The starting design is a nanobody against a DNA base-flipping protein from Enterobacterales, and it meets this target with all three CDR loops and part of its framework. Every structure and outcome here is a computed estimate, not a measurement.

Target sequence: MDSYDSSPEPLPDTFPVRVWQIVASIPEGYVTTYGDVARLAGSPRAARQVGGVLRRLPEGSTLPWHRVVNRHGAISLTGPDLQRQRQALLSEGVQVSGSGKIDMQKYRWIY

Starting nanobody: QVQLVESGGGLVQPGGSLRLSCAASGFTFSDYYMTWVRQAPGKGPEWIALIGTSGTTVRTDSTKGRFTISRDNAKNTLYLQMTSLKPEDTALYYCAKLEYEGLFIKIDYRGPGTQVTVSS

Numbering is sequential along each chain, not by an antibody scheme. Binder residues Tyr33, Trp47, Leu50, Val58, Tyr100 and Ile105 gather around the target helix bearing Pro16, Val17, Trp20 and Gln21. In CDR3, Leu103 rests against target Gln49, Gly52 and Val53, and Phe104 against target Arg56. Each mutant is built from and compared with the reference, the best design so far.

## Mutant 1

Is Thr56 to Pro a favourable change?

Prediction: No, it is unfavourable. In CDR2, Thr56 only grazes target Gln21, yet the mutant cannot be placed reliably. Proline may restrict the loop's backbone.

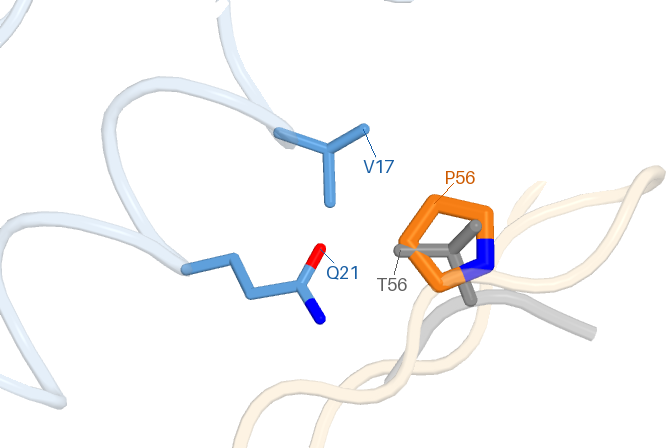
Thr56 to Pro laid onto the reference pose, with the old side chain gray, the new one orange, and target Val17 and Gln21 blue. These views use one predicted model apiece and draw its polar contacts as dashes; the description keeps to bonds found in a majority of the models.

## Mutant 2

Does Val58 to Leu with Tyr100 to Phe make a better binder?

Prediction: No, a far poorer one. Val58 lies against target Trp20 and Gln21, and Tyr100 against target Asp13 and Pro16. No dependable pose emerges, and the added bulk and lost hydroxyl cannot be judged separately.

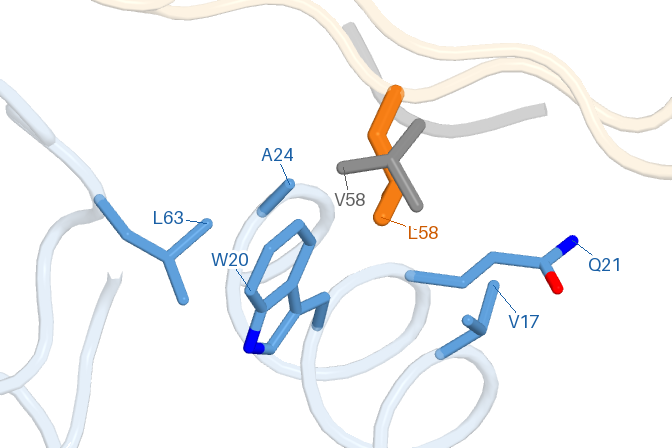
Val58 to Leu beside target Trp20 and Gln21.

## Mutant 3

Does Val58 to Tyr leave binding unchanged?

Prediction: No, binding drops sharply. The fit becomes uncertain, perhaps because a ring is too large for valine's place against target Trp20 and Gln21.

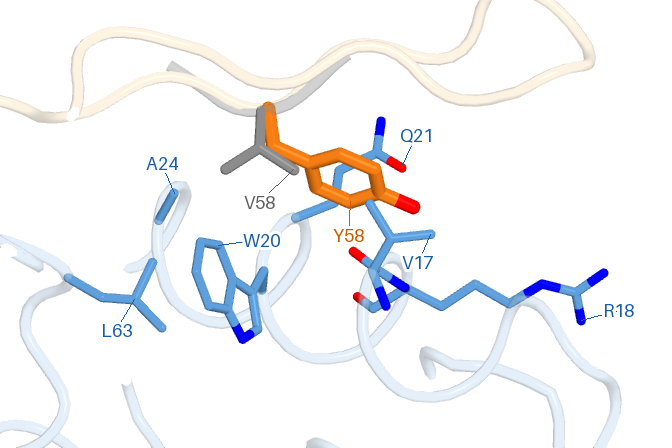
Val58 to Tyr overlaid on the reference pose, near target Trp20 and Gln21.

## Mutant 4

Is Leu50 to Val with Leu103 to Gly favourable?

Prediction: No, it is strongly unfavourable. Leu50 in CDR2 covers target Val17 and Trp20, while Leu103 meets the target helix around Gly52. Both mutations remove hydrophobic surface, which may be why no convincing complex forms.

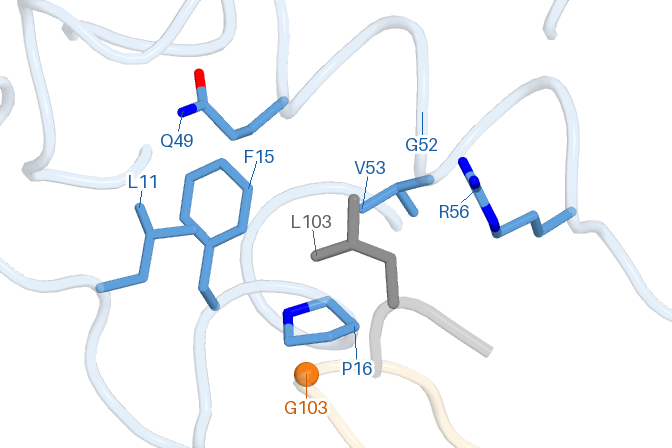
Leu103 to Gly overlaid on the reference pose, near target Gln49, Gly52 and Val53.

## Mutant 5

Does Leu50 to Ile improve on the reference?

Prediction: No, it binds less well. Branching nearer the backbone may disturb the fit against target Val17 and Trp20, but the new pose is too doubtful to tell.

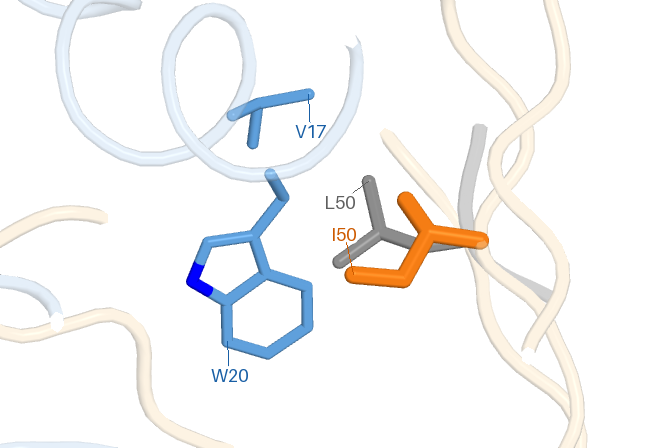
Leu50 to Ile beside target Val17 and Trp20.

## Mutant 6

Is binding the same after Leu103 to Lys?

Prediction: No, it falls a long way. Leucine's contacts with target Gln49, Gly52 and Val53 give way to an unsettled pose. A positive charge may be unwelcome on this patch, close to target Arg56.

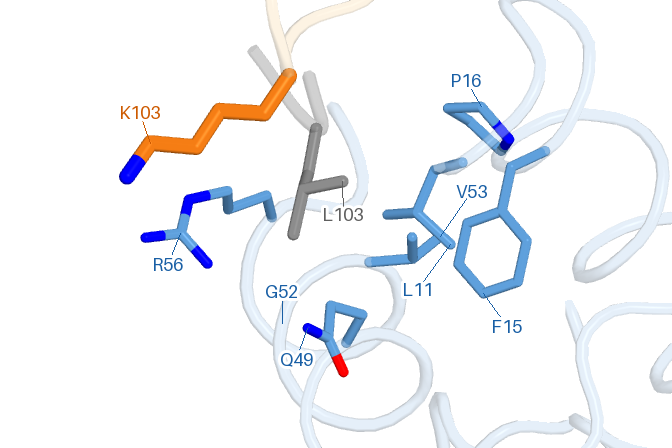
Leu103 to Lys overlaid on the reference pose, near target Gly52, Val53 and Arg56.

## Mutant 7

Does Thr56 to Ala with Tyr100 to His help binding?

Prediction: No, it hurts greatly. Side chains shrink beside target Gln21 and over target Asp13 and Pro16, respectively. With no trustworthy pose, the cause stays open.

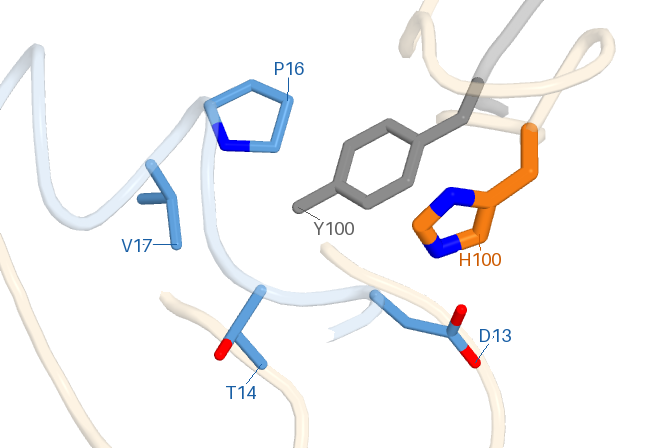
Tyr100 to His overlaid on the reference pose, near target Asp13 and Pro16.

## Mutant 8

Is the binder better with Tyr33 to Phe and Val58 to Phe?

Prediction: No, it is much poorer. Tyr33 in CDR1, which touches target Val17, loses its hydroxyl, and the placement becomes unreliable. A ring at 58 may crowd target Trp20, though either mutation could be responsible.

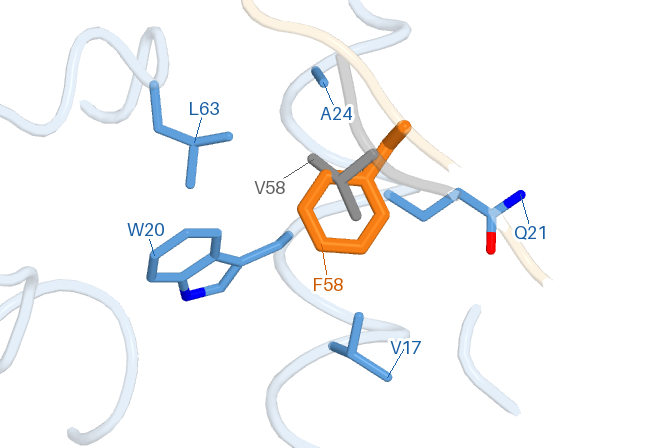
Val58 to Phe overlaid on the reference pose, near target Trp20 and Gln21.

## Mutant 9

Do Tyr33 to Leu and Tyr100 to Phe leave binding as it is?

Prediction: No, it declines steeply. The tyrosines together cover target Asp13, Pro16 and Val17, and without them no clear pose appears. Their hydroxyls may matter, but neither is tested alone.

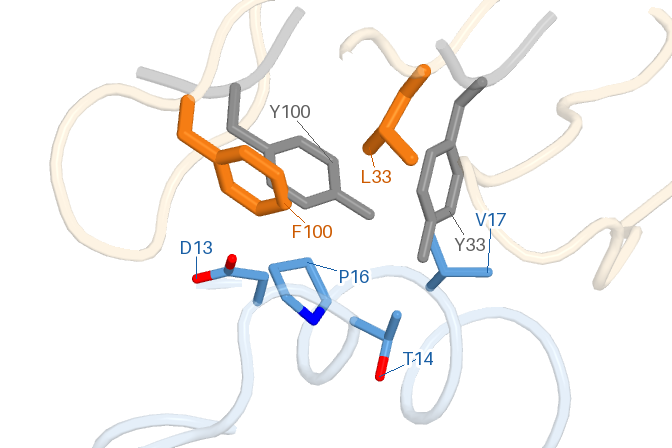
Tyr33 to Leu and Tyr100 to Phe beside target Asp13, Thr14, Pro16 and Val17.

## Mutant 10

Is Thr57 to Ile a favourable change?

Prediction: Yes, and this becomes the reference. Either side chain merely brushes target Gln21, so the benefit seems indirect. Elsewhere in CDR2, the backbones of Thr53 and Ser54 gain hydrogen bonds to target Asp13, and Thr56 settles against target Gln21.

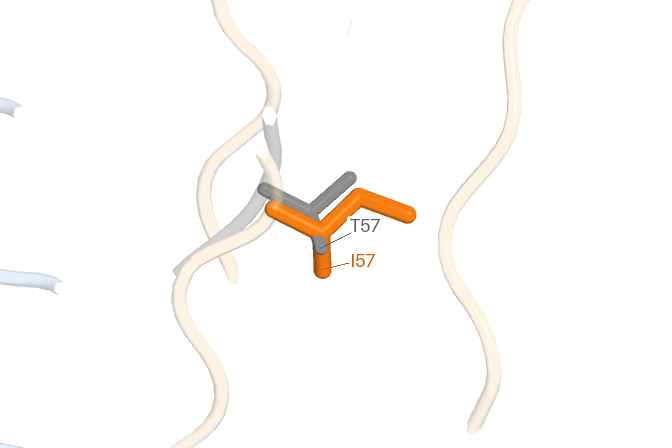
Thr57 to Ile, with no target residue near enough to draw.

## Mutant 11

Does Gly55 to Arg with Thr56 to Asn beat the reference?

Prediction: No, it is a poorer binder. Position 55 makes no lasting contact either way. Thr56 hydrogen-bonds to target Asp13 and lies against Val17 and Gln21, whereas Asn56 only skims Gln21. Binder Tyr33 also loses its hydrogen bonds to target Thr14. These losses probably outweigh a new contact between binder Tyr100 and target Asp13.

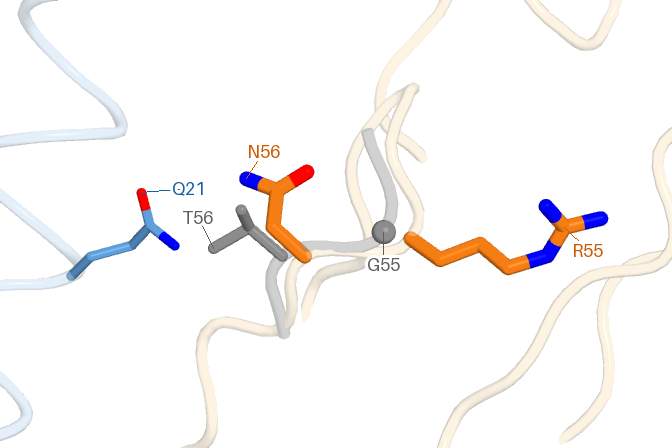
Gly55 to Arg and Thr56 to Asn near target Gln21, with the old binder laid onto the new pose.

## Mutant 12

Is binding unchanged by Phe104 to Ile with Lys106 to Trp?

Prediction: No, it goes up, and both mutations carry forward. Ile104 leans on target Arg56 as phenylalanine does, and neither residue at 106 touches the target consistently. The contacts do not explain this gain.

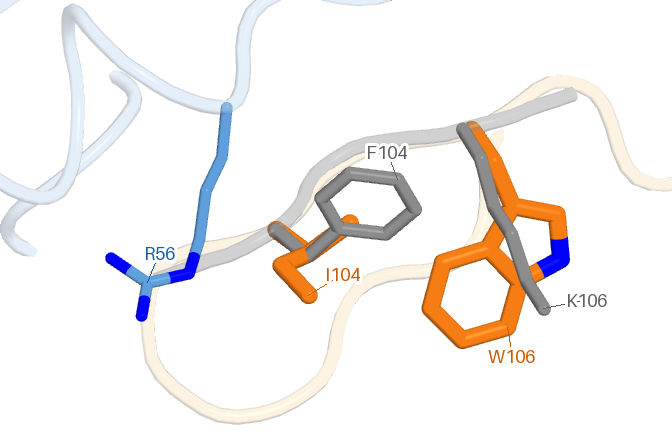
Phe104 to Ile and Lys106 to Trp, with target Arg56.

## Mutant 13

Is Tyr100 to Glu with Ile104 to Tyr favourable?

Prediction: Yes, and both join the reference. Where Tyr100 simply touches target Thr14, Glu100 adds a hydrogen bond to it and reaches Pro16. Tyr104 stays against target Arg56, while binder Leu103 loses contact with target Phe15. The new bond may help, though neither mutation can be credited alone.

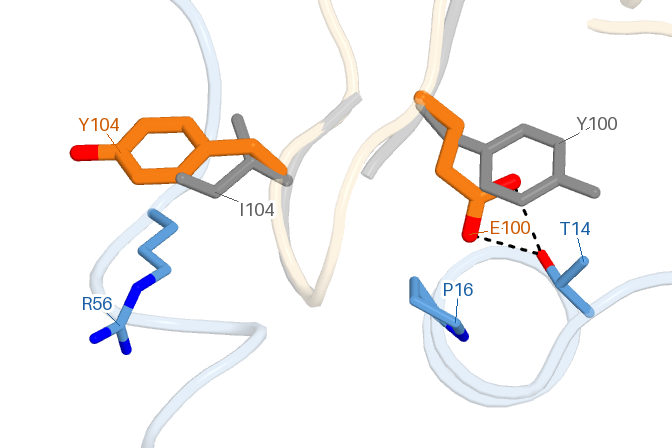
Tyr100 to Glu and Ile104 to Tyr, with target Thr14, Pro16 and Arg56.

## Mutant 14

Does Ser54 to Val with Leu103 to Gln give a better binder?

Prediction: No, it is about on par, so the reference stays. Val54 adds contact with target Pro10 and Asp13. Gln103 still covers target Gly52 and Val53, and hydrogen-bonds to Arg56 and the Gln49 backbone. The cost of burying a polar group may offset those bonds.

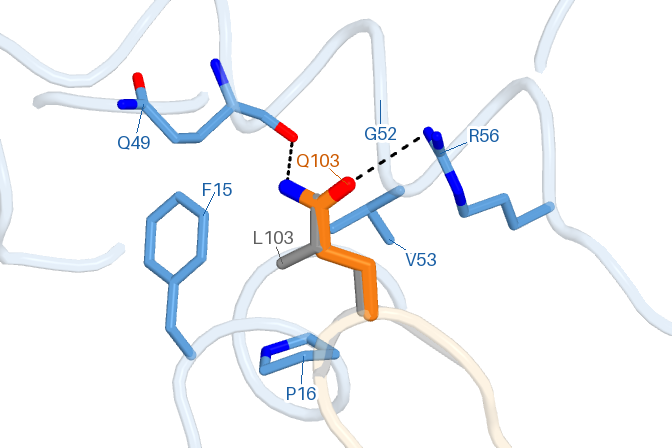
Leu103 to Gln among target Gln49, Gly52, Val53 and Arg56.

## Mutant 15

Does Gly52 to Lys in the binder leave binding unchanged?

Prediction: No, it weakens greatly. This CDR2 glycine sits just within reach of target Asp13. Despite lysine's complementary charge, no reliable pose results, which suggests a lack of room.

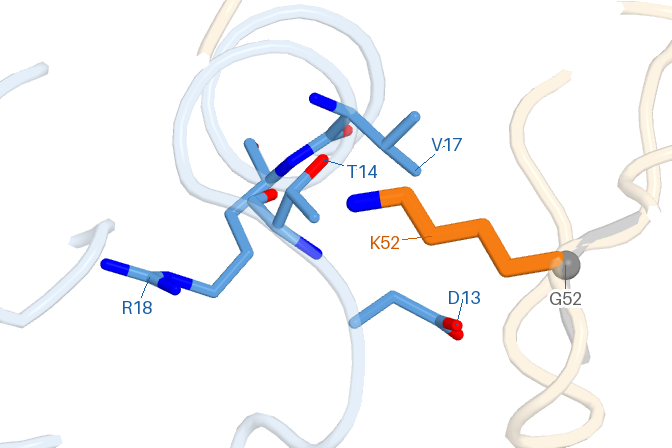
Binder Gly52 to Lys overlaid on the reference pose, near target Asp13 and Val17.

## Mutant 16

Is Thr56 to Val good for binding?

Prediction: Yes, and it is kept. Valine gives up threonine's side-chain hydrogen bond to target Asp13, but retains the backbone bond and the contacts with Asp13, Val17 and Gln21, adding Arg18. Binder Asp31 and Thr53 gain contacts with target Leu11, and the Gly55 backbone bonds to target Asp13. A compact branched shape seems to matter more than the hydroxyl.

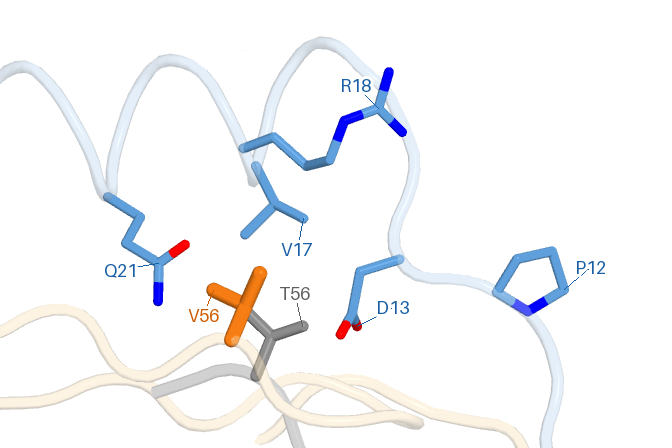
Thr56 to Val among target Asp13, Val17, Arg18 and Gln21.

## Mutant 17

Is the Leu50 to Val version better than the reference?

Prediction: No, they are roughly level, and leucine stays. Valine holds target Trp20 but loses Val17, while binder Trp47 gains contact with target Ser61. Branching alone therefore seems unlikely to explain isoleucine's poorer result in the starting design.

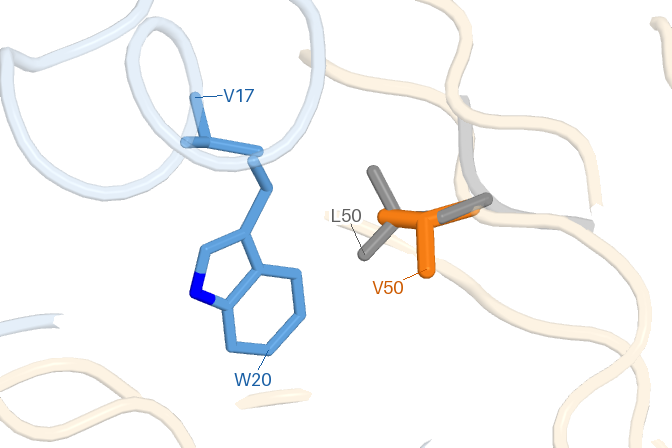
Leu50 to Val beside target Val17 and Trp20.

## Mutant 18

Does binding stay the same with binder Gly52 to Tyr?

Prediction: No, it falls sharply. The nanobody adopts a different pose, with Tyr52 against target Trp20, Gln21 and Ala24 instead of near Asp13. The original arrangement probably cannot hold so large a side chain.

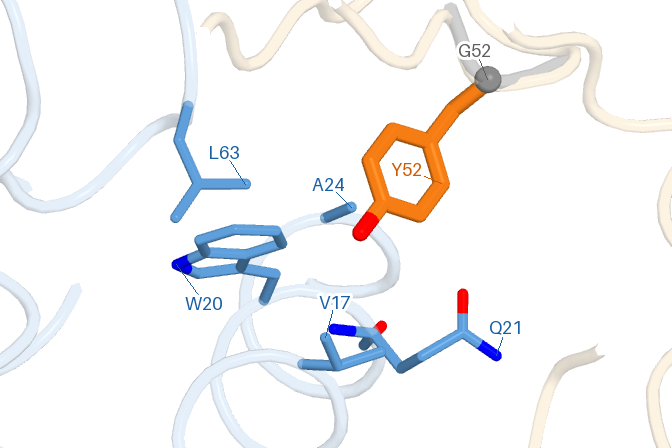
Binder Gly52 to Tyr near target Trp20, Gln21 and Ala24, with the old binder laid onto the new pose.

## What does this target want?

The best design combines Thr56 to Val, Thr57 to Ile, Tyr100 to Glu, Phe104 to Tyr and Lys106 to Trp. It is predicted to bind far better than the start, with a confidently modelled interface.

Its sequence: QVQLVESGGGLVQPGGSLRLSCAASGFTFSDYYMTWVRQAPGKGPEWIALIGTSGVIVRTDSTKGRFTISRDNAKNTLYLQMTSLKPEDTALYYCAKLEEEGLYIWIDYRGPGTQVTVSS

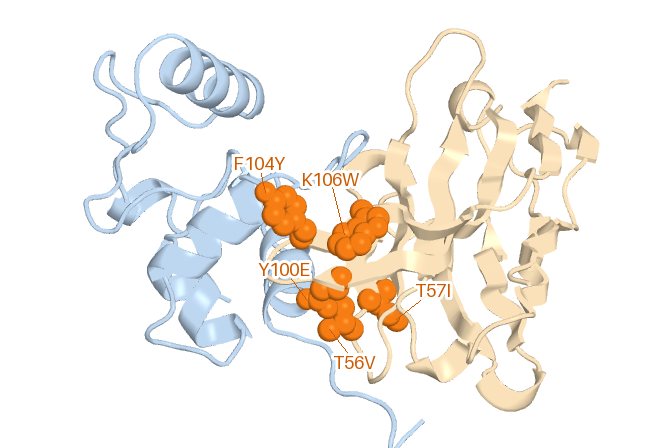
The final complex, with the target pale blue, the binder pale orange and the side chains that differ from the start as orange spheres.

The predictions favour hydrophobic cover for target Pro16, Val17 and Trp20, supplied by binder Trp47, Leu50 (or valine), Val58 and Ile105. Beside this patch they favour hydrogen bonds, from binder residues 53 to 56 to target Asp13, and from Tyr33 and Glu100 to target Thr14. Valine at 56 and isoleucine at 57 appear to support that network.

At the edges, binder Leu103 covers target Gly52 and Val53, Tyr104 lies against target Arg56, and Asp61 forms a salt bridge with target Arg67. Uncharged glutamine also seems tolerated at 103.

The predictions argue against large side chains at binder positions 52 and 58, proline at 56, isoleucine at 50 and lysine at 103. Replacing Tyr33 or cutting Leu103 down to glycine also looks risky, though that evidence comes only from paired mutations.